The target is a recombinase-like domain-containing protein from Hyphomicrobiales.

Target sequence: MSYSYPYLSPHQSRRHEPTQWQIELASAIESIFAKGAQTLDELVDGLNSSRVRPLDGGPWTADKYTKLMRELDA

Starting antibody Fv, numbered sequentially along each chain: VH: EVQLEQSGAELMKPGASVKISCKATGYIFLAYPIEWIKQRPGHSLEWIGEIIPHSGETYYNEKVKGKVTFTADASSNTAYMQLSSLTSEDSAVYYCARDAILSKYWGQGTTLTVSS VL: DIELTQSPATLSVTPGDSVSLSCRASQSGSYLLHWYQQKSHESPRLLIKYISYRISGIPSRFSGSGSGTDFTLSINSVETEDFGVYFCQQKYGDTKTFGGGTKLDIK

Every structure and binding outcome here comes from prediction rather than measurement.

## Variant 1

Problem: Heavy-chain Y27, in CDR-H1, grazes target F33. In what direction, if any, would Y27H move predicted binding?

Solution: Downward. H27 packs against F33, but heavy-chain A31 stops packing on target Y65. The smaller, more polar ring may support the loop less well. The starting design remains the parent sequence, the best so far and the basis for the next variant.

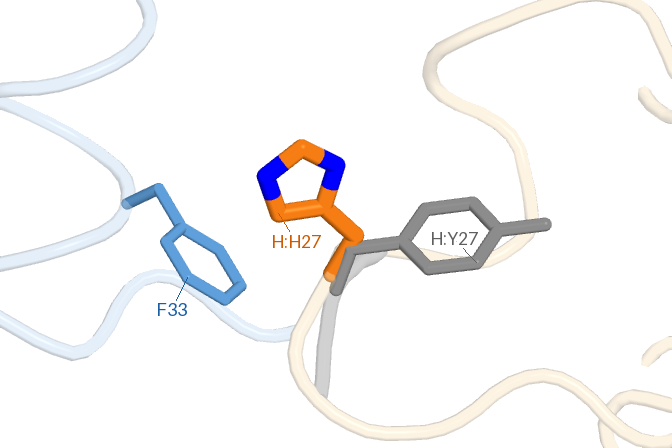
Heavy-chain Y27H beside target F33, with the old side chain gray, the new one orange and target residues blue. Each close-up shows one of several predicted models, with close polar atoms joined by dashes; the discussion ignores those that don't recur across predictions.

## Variant 2

Problem: Heavy-chain L102, in CDR-H3, rests on target A26, and light-chain Y31, in CDR-L1, on target H16. Is the variant combining L102F and Y31G predicted to strengthen or weaken binding?

Solution: It is predicted to strengthen it, and becomes the parent sequence. F102 spreads across target P18, Q22, I23 and A26, while G31 makes no lasting contact. Either the broader hydrophobic contact or the loss of the tyrosine's bulk could be responsible.

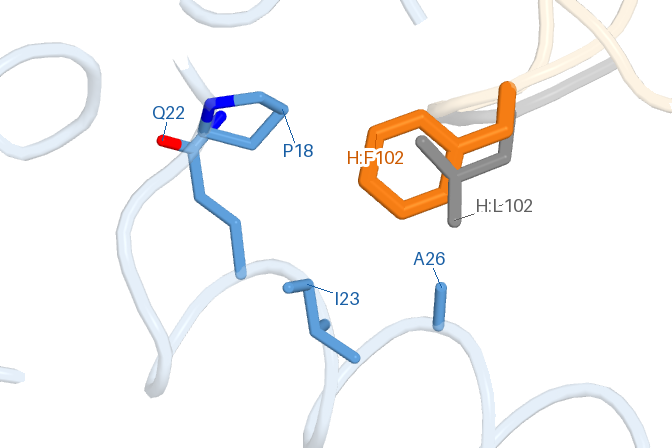
Heavy-chain L102F with target P18, Q22, I23 and A26.

## Variant 3

Problem: Heavy-chain Y59, in CDR-H2, lies against target R70. Heavy-chain I101, in CDR-H3, touches target L25, A26, M69, L72 and A74. Y59D with I101F: keep or toss, going by predicted binding?

Solution: Toss; predicted binding worsens. D59 forms a salt bridge with R70, and F101 adds target Q22 and I29 while losing A74. However, heavy-chain P33 and E50 stop packing on R70. The phenylalanine may be too bulky, or the charge pair a poor substitute for tyrosine's flat face.

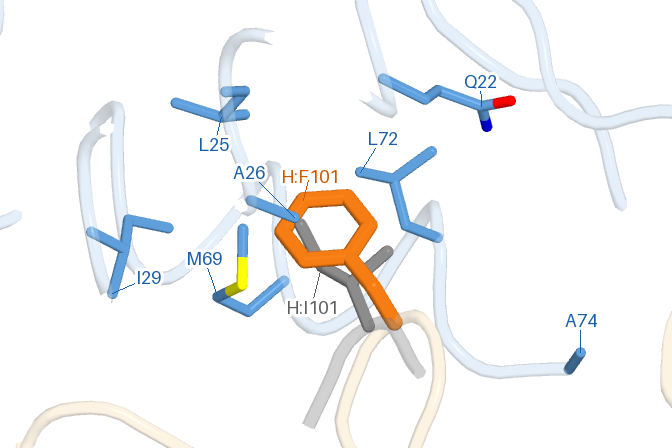
Heavy-chain I101F among target Q22, L25, A26, I29, M69, L72 and A74.

## Variant 4

Problem: Heavy-chain F102 covers target P18, Q22, I23 and A26. Suppose F102L restored the leucine. What would happen to predicted binding?

Solution: It would likely improve, making this the parent sequence. L102 touches only P18 and A26, but heavy-chain D99 and light-chain K91 gain hydrogen bonds to the target backbone at A74 and E71, respectively. Leucine may let the antibody seat better. Light-chain Y31G is now the only difference from the start, so it earns the credit for the earlier gain.

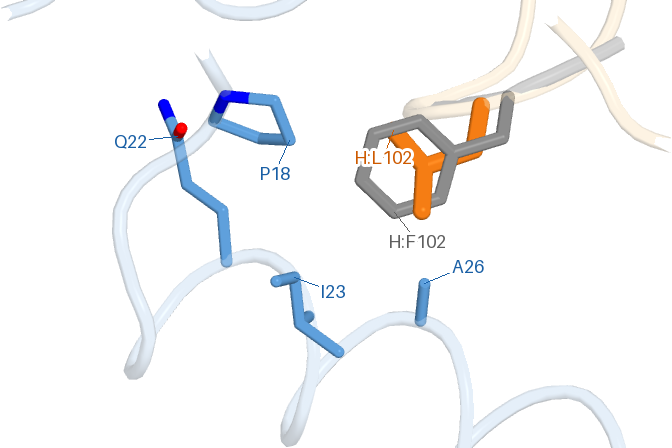
Heavy-chain F102L with target P18, Q22, I23 and A26.

## Variant 5

Problem: Light-chain Y50, in CDR-L2, packs against target E17 and P18 and hydrogen-bonds to the backbone of target L72. True or false: Y50P is predicted to bind less tightly than the parent sequence.

Solution: True, so it is dropped. P50 touches target H16, E17 and P18 but cannot donate a hydrogen bond to L72. Neighboring light-chain K49 loses its own bond to that backbone, suggesting that proline also disturbs the loop.

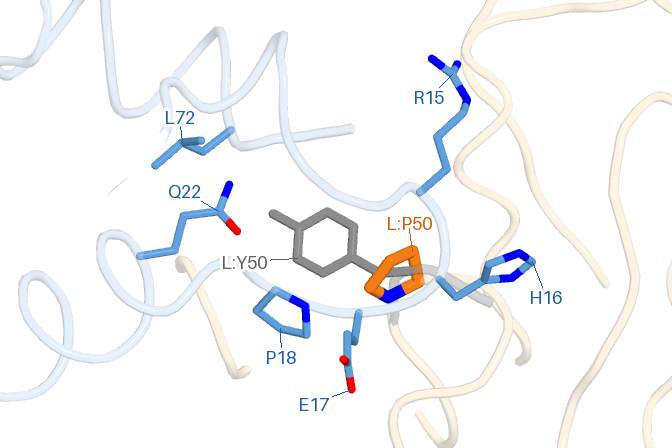
Light-chain Y50P with target R15, H16, E17, P18, Q22 and L72.

## Variant 6

Problem: Heavy-chain A100, in CDR-H3, lightly brushes target L72 and D73. In brief, what is the expected effect of A100S on binding?

Solution: It is expected to diminish binding, and the parent sequence stands. S100 only skims target D73 and A74, while light-chain K49, S52 and K91 lose hydrogen bonds to the target backbone. The added hydroxyl finds no target partner and may unsettle its surroundings.

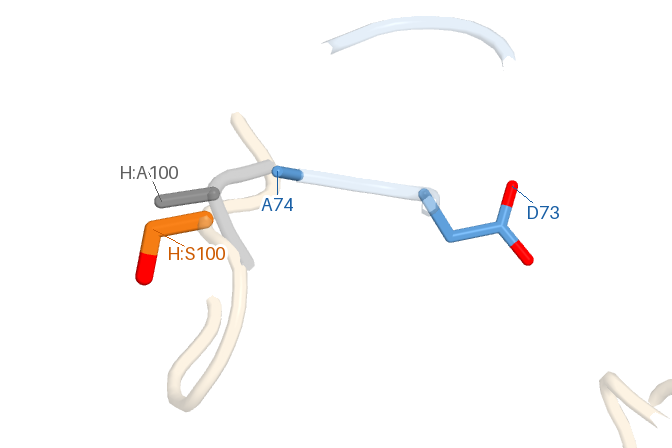
Heavy-chain A100S near target D73 and A74.

## Variant 7

Problem: Heavy-chain P33, in CDR-H1, sits against target M69, and light-chain I51, in CDR-L2, against target H16. Which way, if at all, would P33M with I51Y move predicted binding?

Solution: Sharply downward, so neither is kept. Y51 still touches H16, but M33 trades M69 for target R70, and heavy-chain E50 stops packing there. A long, flexible methionine may intrude where proline fits compactly, though the tyrosine could share the blame.

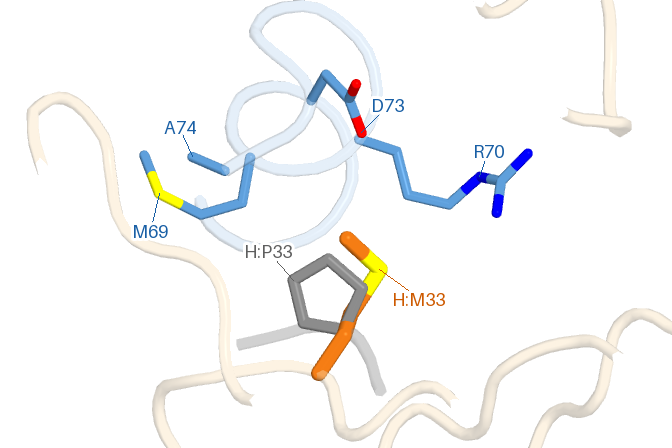
Heavy-chain P33M with target M69, R70, D73 and A74.

## Variant 8

Problem: In CDR-H1, heavy-chain Y27 now packs against target F33, and heavy-chain A31 against target Y65. Is Y27M with A31F predicted to strengthen or weaken binding?

Solution: It is predicted to weaken it greatly, and is discarded. M27 hardly reaches F33, while F31 meets target I29, F33 and L43 and makes a backbone hydrogen bond to Y65. Heavy-chain I28 and L30 lose target T39 and L40, respectively. The new ring may pry the loop away, or the loop may need Y27.

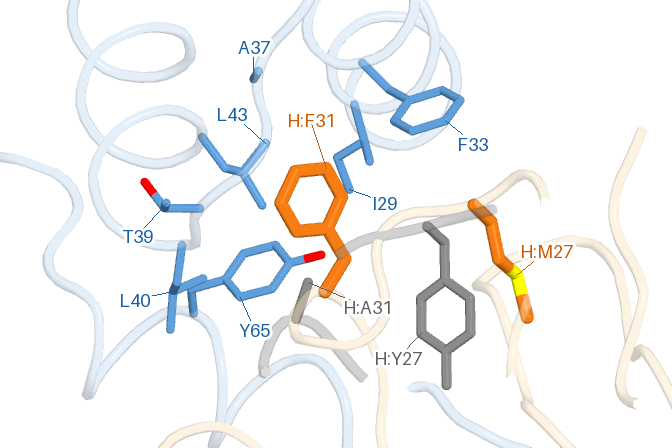
Heavy-chain A31F and Y27M with target I29, F33, A37, T39, L40, L43 and Y65.

## Variant 9

Problem: Light-chain I51 leans on target H16. I51S: keep or toss, going by predicted binding?

Solution: Either; predicted binding is essentially unaffected, and the parent sequence stays. S51 hydrogen-bonds to H16, and light-chain Y50 now packs there too. Histidine accepts both polar and nonpolar partners, so the exchange plausibly breaks even.

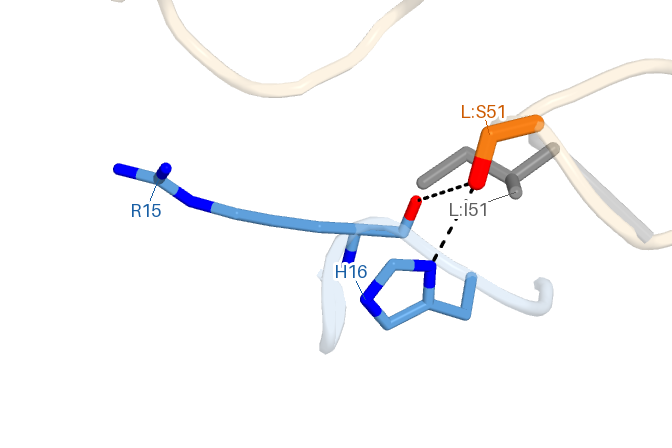
Light-chain I51S near target R15 and H16.

## Variant 10

Problem: Heavy-chain P33 contacts target M69, and light-chain L32, in CDR-L1, grazes target R15. Suppose P33F and L32V were introduced. What would happen to predicted binding?

Solution: It would probably weaken a great deal, so both are dropped. F33 of the heavy chain reaches target M69, R70 and D73, and V32 just brushes target A74. Heavy-chain Y32 loses M69, and heavy-chain D99 loses A74. Crowding at position 33 is again plausible, although this pair does not isolate it.

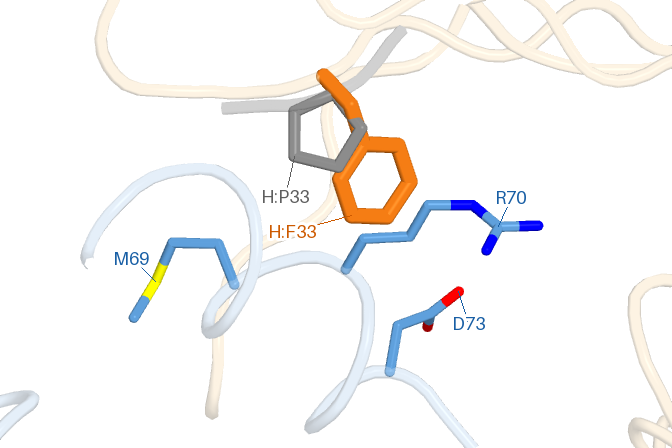
Heavy-chain P33F with target M69, R70 and D73.

## Variant 11

Problem: Heavy-chain L30, in CDR-H1, touches target L40. Heavy-chain E50, in CDR-H2, packs and forms a salt bridge with target R70, close to the like charge of target D73. True or false: L30F with E50V is predicted to bind less tightly than the parent sequence.

Solution: True, far less tightly, and it is rejected. F30 keeps the L40 contact, but V50 scarcely reaches R70. The lost salt bridge is the likeliest cause, apparently outweighing any relief from repulsion, though L30F may contribute.

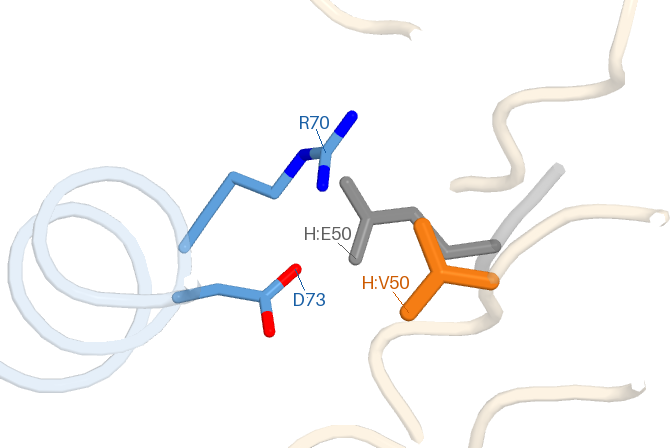
Heavy-chain E50V with target R70 and D73.

## Variant 12

Problem: Light-chain Q89, in CDR-L3, hydrogen-bonds to the backbone of target A74. Briefly, what is the expected effect of Q89D on binding?

Solution: It is expected to diminish binding, so Q89 stays. D89 holds no stable target contact, and heavy-chain D99 and light-chain H34 also lose contacts with A74. Aspartate is shorter, lacks glutamine's donor group and brings negative charge toward the target's acidic end, all likely drawbacks.

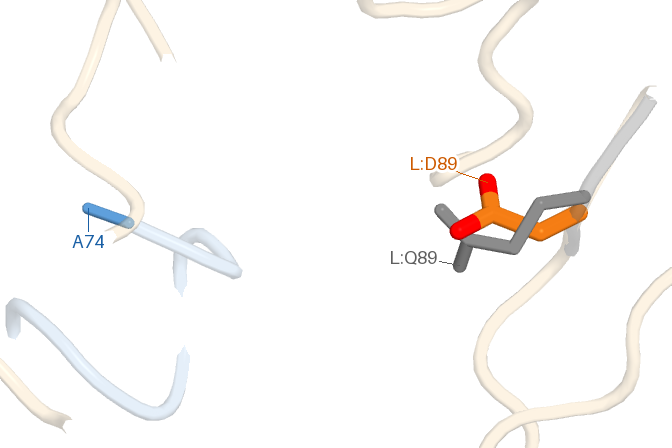
Light-chain Q89D near target A74.

## Variant 13

Problem: Heavy-chain Y59 lies against target R70. Light-chain S52, in CDR-L2, hydrogen-bonds to the backbone of target H16. In what direction, if any, would Y59W with S52A move predicted binding?

Solution: No direction; it stays about level, and the parent sequence is retained. W59 still packs on R70, while A52 replaces hydrogen bonding with packing against H16. Either aromatic ring seems able to support the arginine, and the H16 bonds appear dispensable, unless the two effects cancel.

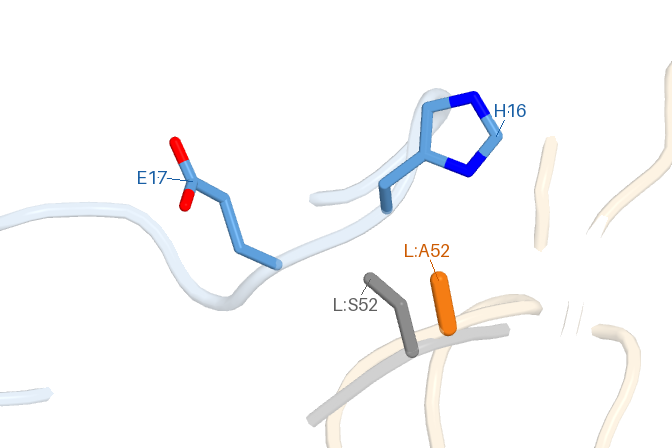
Light-chain S52A beside target H16 and E17.

## Variant 14

Problem: Heavy-chain H54, in CDR-H2, touches target L40, A62 and T66 and hydrogen-bonds to target D63. Light-chain L32 grazes target R15. Is H54Y with L32K predicted to strengthen or weaken binding?

Solution: It is predicted to strengthen it, and both mutations enter the parent sequence. Y54 packs against all four of histidine's partners, giving up the hydrogen bond. K32 sits loosely near target E17 and E71. The larger ring may cover its patch better, and lysine may complement the glutamates, but their contributions cannot be separated.

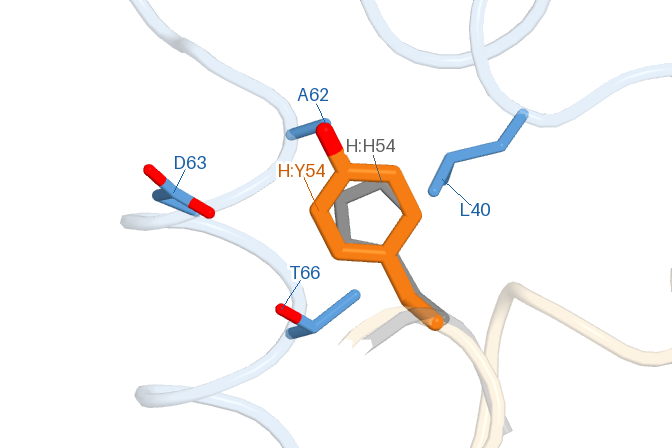
Heavy-chain H54Y with target L40, A62, D63 and T66.

## Variant 15

Problem: Heavy-chain Y54 covers target L40, A62, D63 and T66. Light-chain S30, in CDR-L1, has no persistent target contact. Y54W with S30E: keep or toss, going by predicted binding?

Solution: Either; predicted binding is about the same, and the parent sequence stands. W54 covers L40, A62 and T66 and hydrogen-bonds to D63, while E30 only skims target R14 and E17. The patch seems to accept either large aromatic residue.

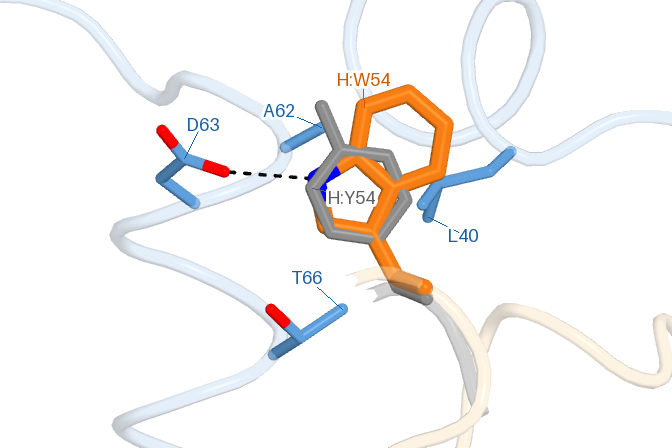
Heavy-chain Y54W with target L40, A62, D63 and T66.

## Variant 16

Problem: Heavy-chain P33 rests on target M69. Suppose P33N were introduced alone. What would happen to predicted binding?

Solution: It would probably weaken, so proline stays. N33 makes only glancing contact with target T66, M69 and R70, and heavy-chain I52 comes away from R70. Since a modest polar residue also falls short, bulk cannot be the whole explanation at this position. Proline's rigidity and compact nonpolar ring may both matter.

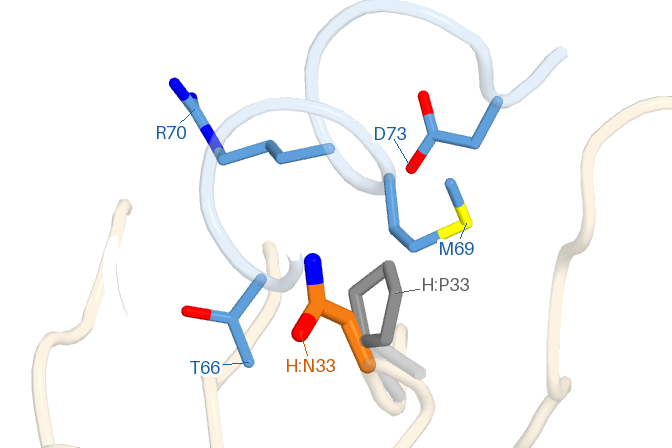
Heavy-chain P33N with target T66, M69, R70 and D73.

## Variant 17

Problem: Heavy-chain Y59 packs against target R70. Heavy-chain D99, in CDR-H3, touches target D73 and A74, despite sharing D73's charge. True or false: Y59W with D99K is predicted to bind less tightly than the parent sequence.

Solution: True, and it is set aside. W59 keeps R70, and K99 forms a salt bridge with D73, but light-chain Q89 and K96 lose contacts with A74. Y59W was tolerated in an earlier pair, making D99K the likelier cause. Light-chain K91 and K96 already pair with D73 in the parent sequence, so another lysine may crowd them.

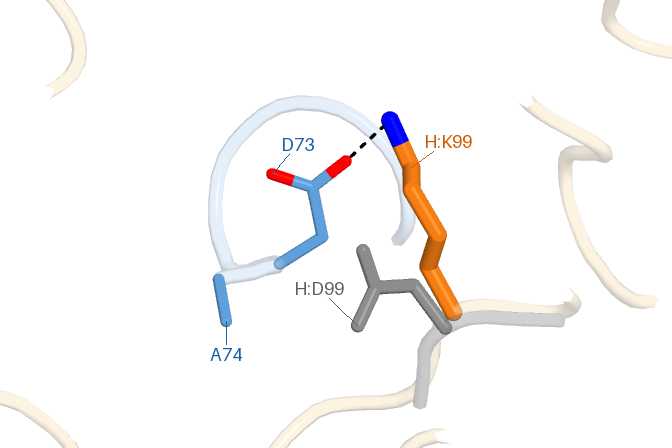
Heavy-chain D99K with target D73 and A74.

## The best design

Variant 14 is the best overall, with far better predicted binding than the start. It carries heavy-chain H54Y and light-chain Y31G and L32K.

Final sequence: VH: EVQLEQSGAELMKPGASVKISCKATGYIFLAYPIEWIKQRPGHSLEWIGEIIPYSGETYYNEKVKGKVTFTADASSNTAYMQLSSLTSEDSAVYYCARDAILSKYWGQGTTLTVSS VL: DIELTQSPATLSVTPGDSVSLSCRASQSGSGKLHWYQQKSHESPRLLIKYISYRISGIPSRFSGSGSGTDFTLSINSVETEDFGVYFCQQKYGDTKTFGGGTKLDIK

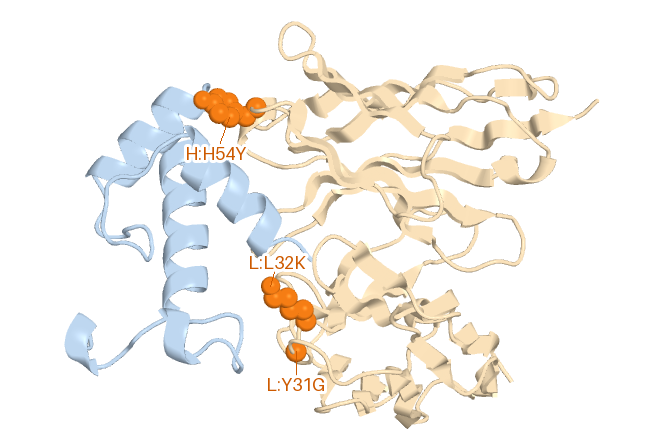
The final complex, with the target pale blue, the binder pale orange and side chains that differ from the start as orange spheres.

## What the target wants

The predictions favor nonpolar side chains along the target's helices. Heavy-chain I28 and L30 cover target L40, heavy-chain P33 meets target M69, and heavy-chain I101 and L102 cover the patch around target A26. A large aromatic residue suits heavy-chain position 54, over target A62 and T66.

At the target's C-terminal end, they favor charge pairs and backbone hydrogen bonds. Target R70 takes acidic partners, heavy-chain E50 and light-chain D94, plus an aromatic ring at heavy-chain 59. Target D73 takes light-chain K91 and K96, while light-chain Y50 and Q89 bond to the backbone of target L72 and A74, respectively. Glycine is preferred to tyrosine at light-chain 31, and contacts with target H16 appear flexible.

The predictions argue against replacing heavy-chain Y27, P33 or A100, or removing the light-chain hydrogen-bond donors at 50 and 89. Phenylalanine is disfavored at heavy-chain 102 and, on evidence from paired mutations only, at heavy-chain 31 and 101. Extra packing or a new salt bridge tends not to pay when neighboring contacts are lost.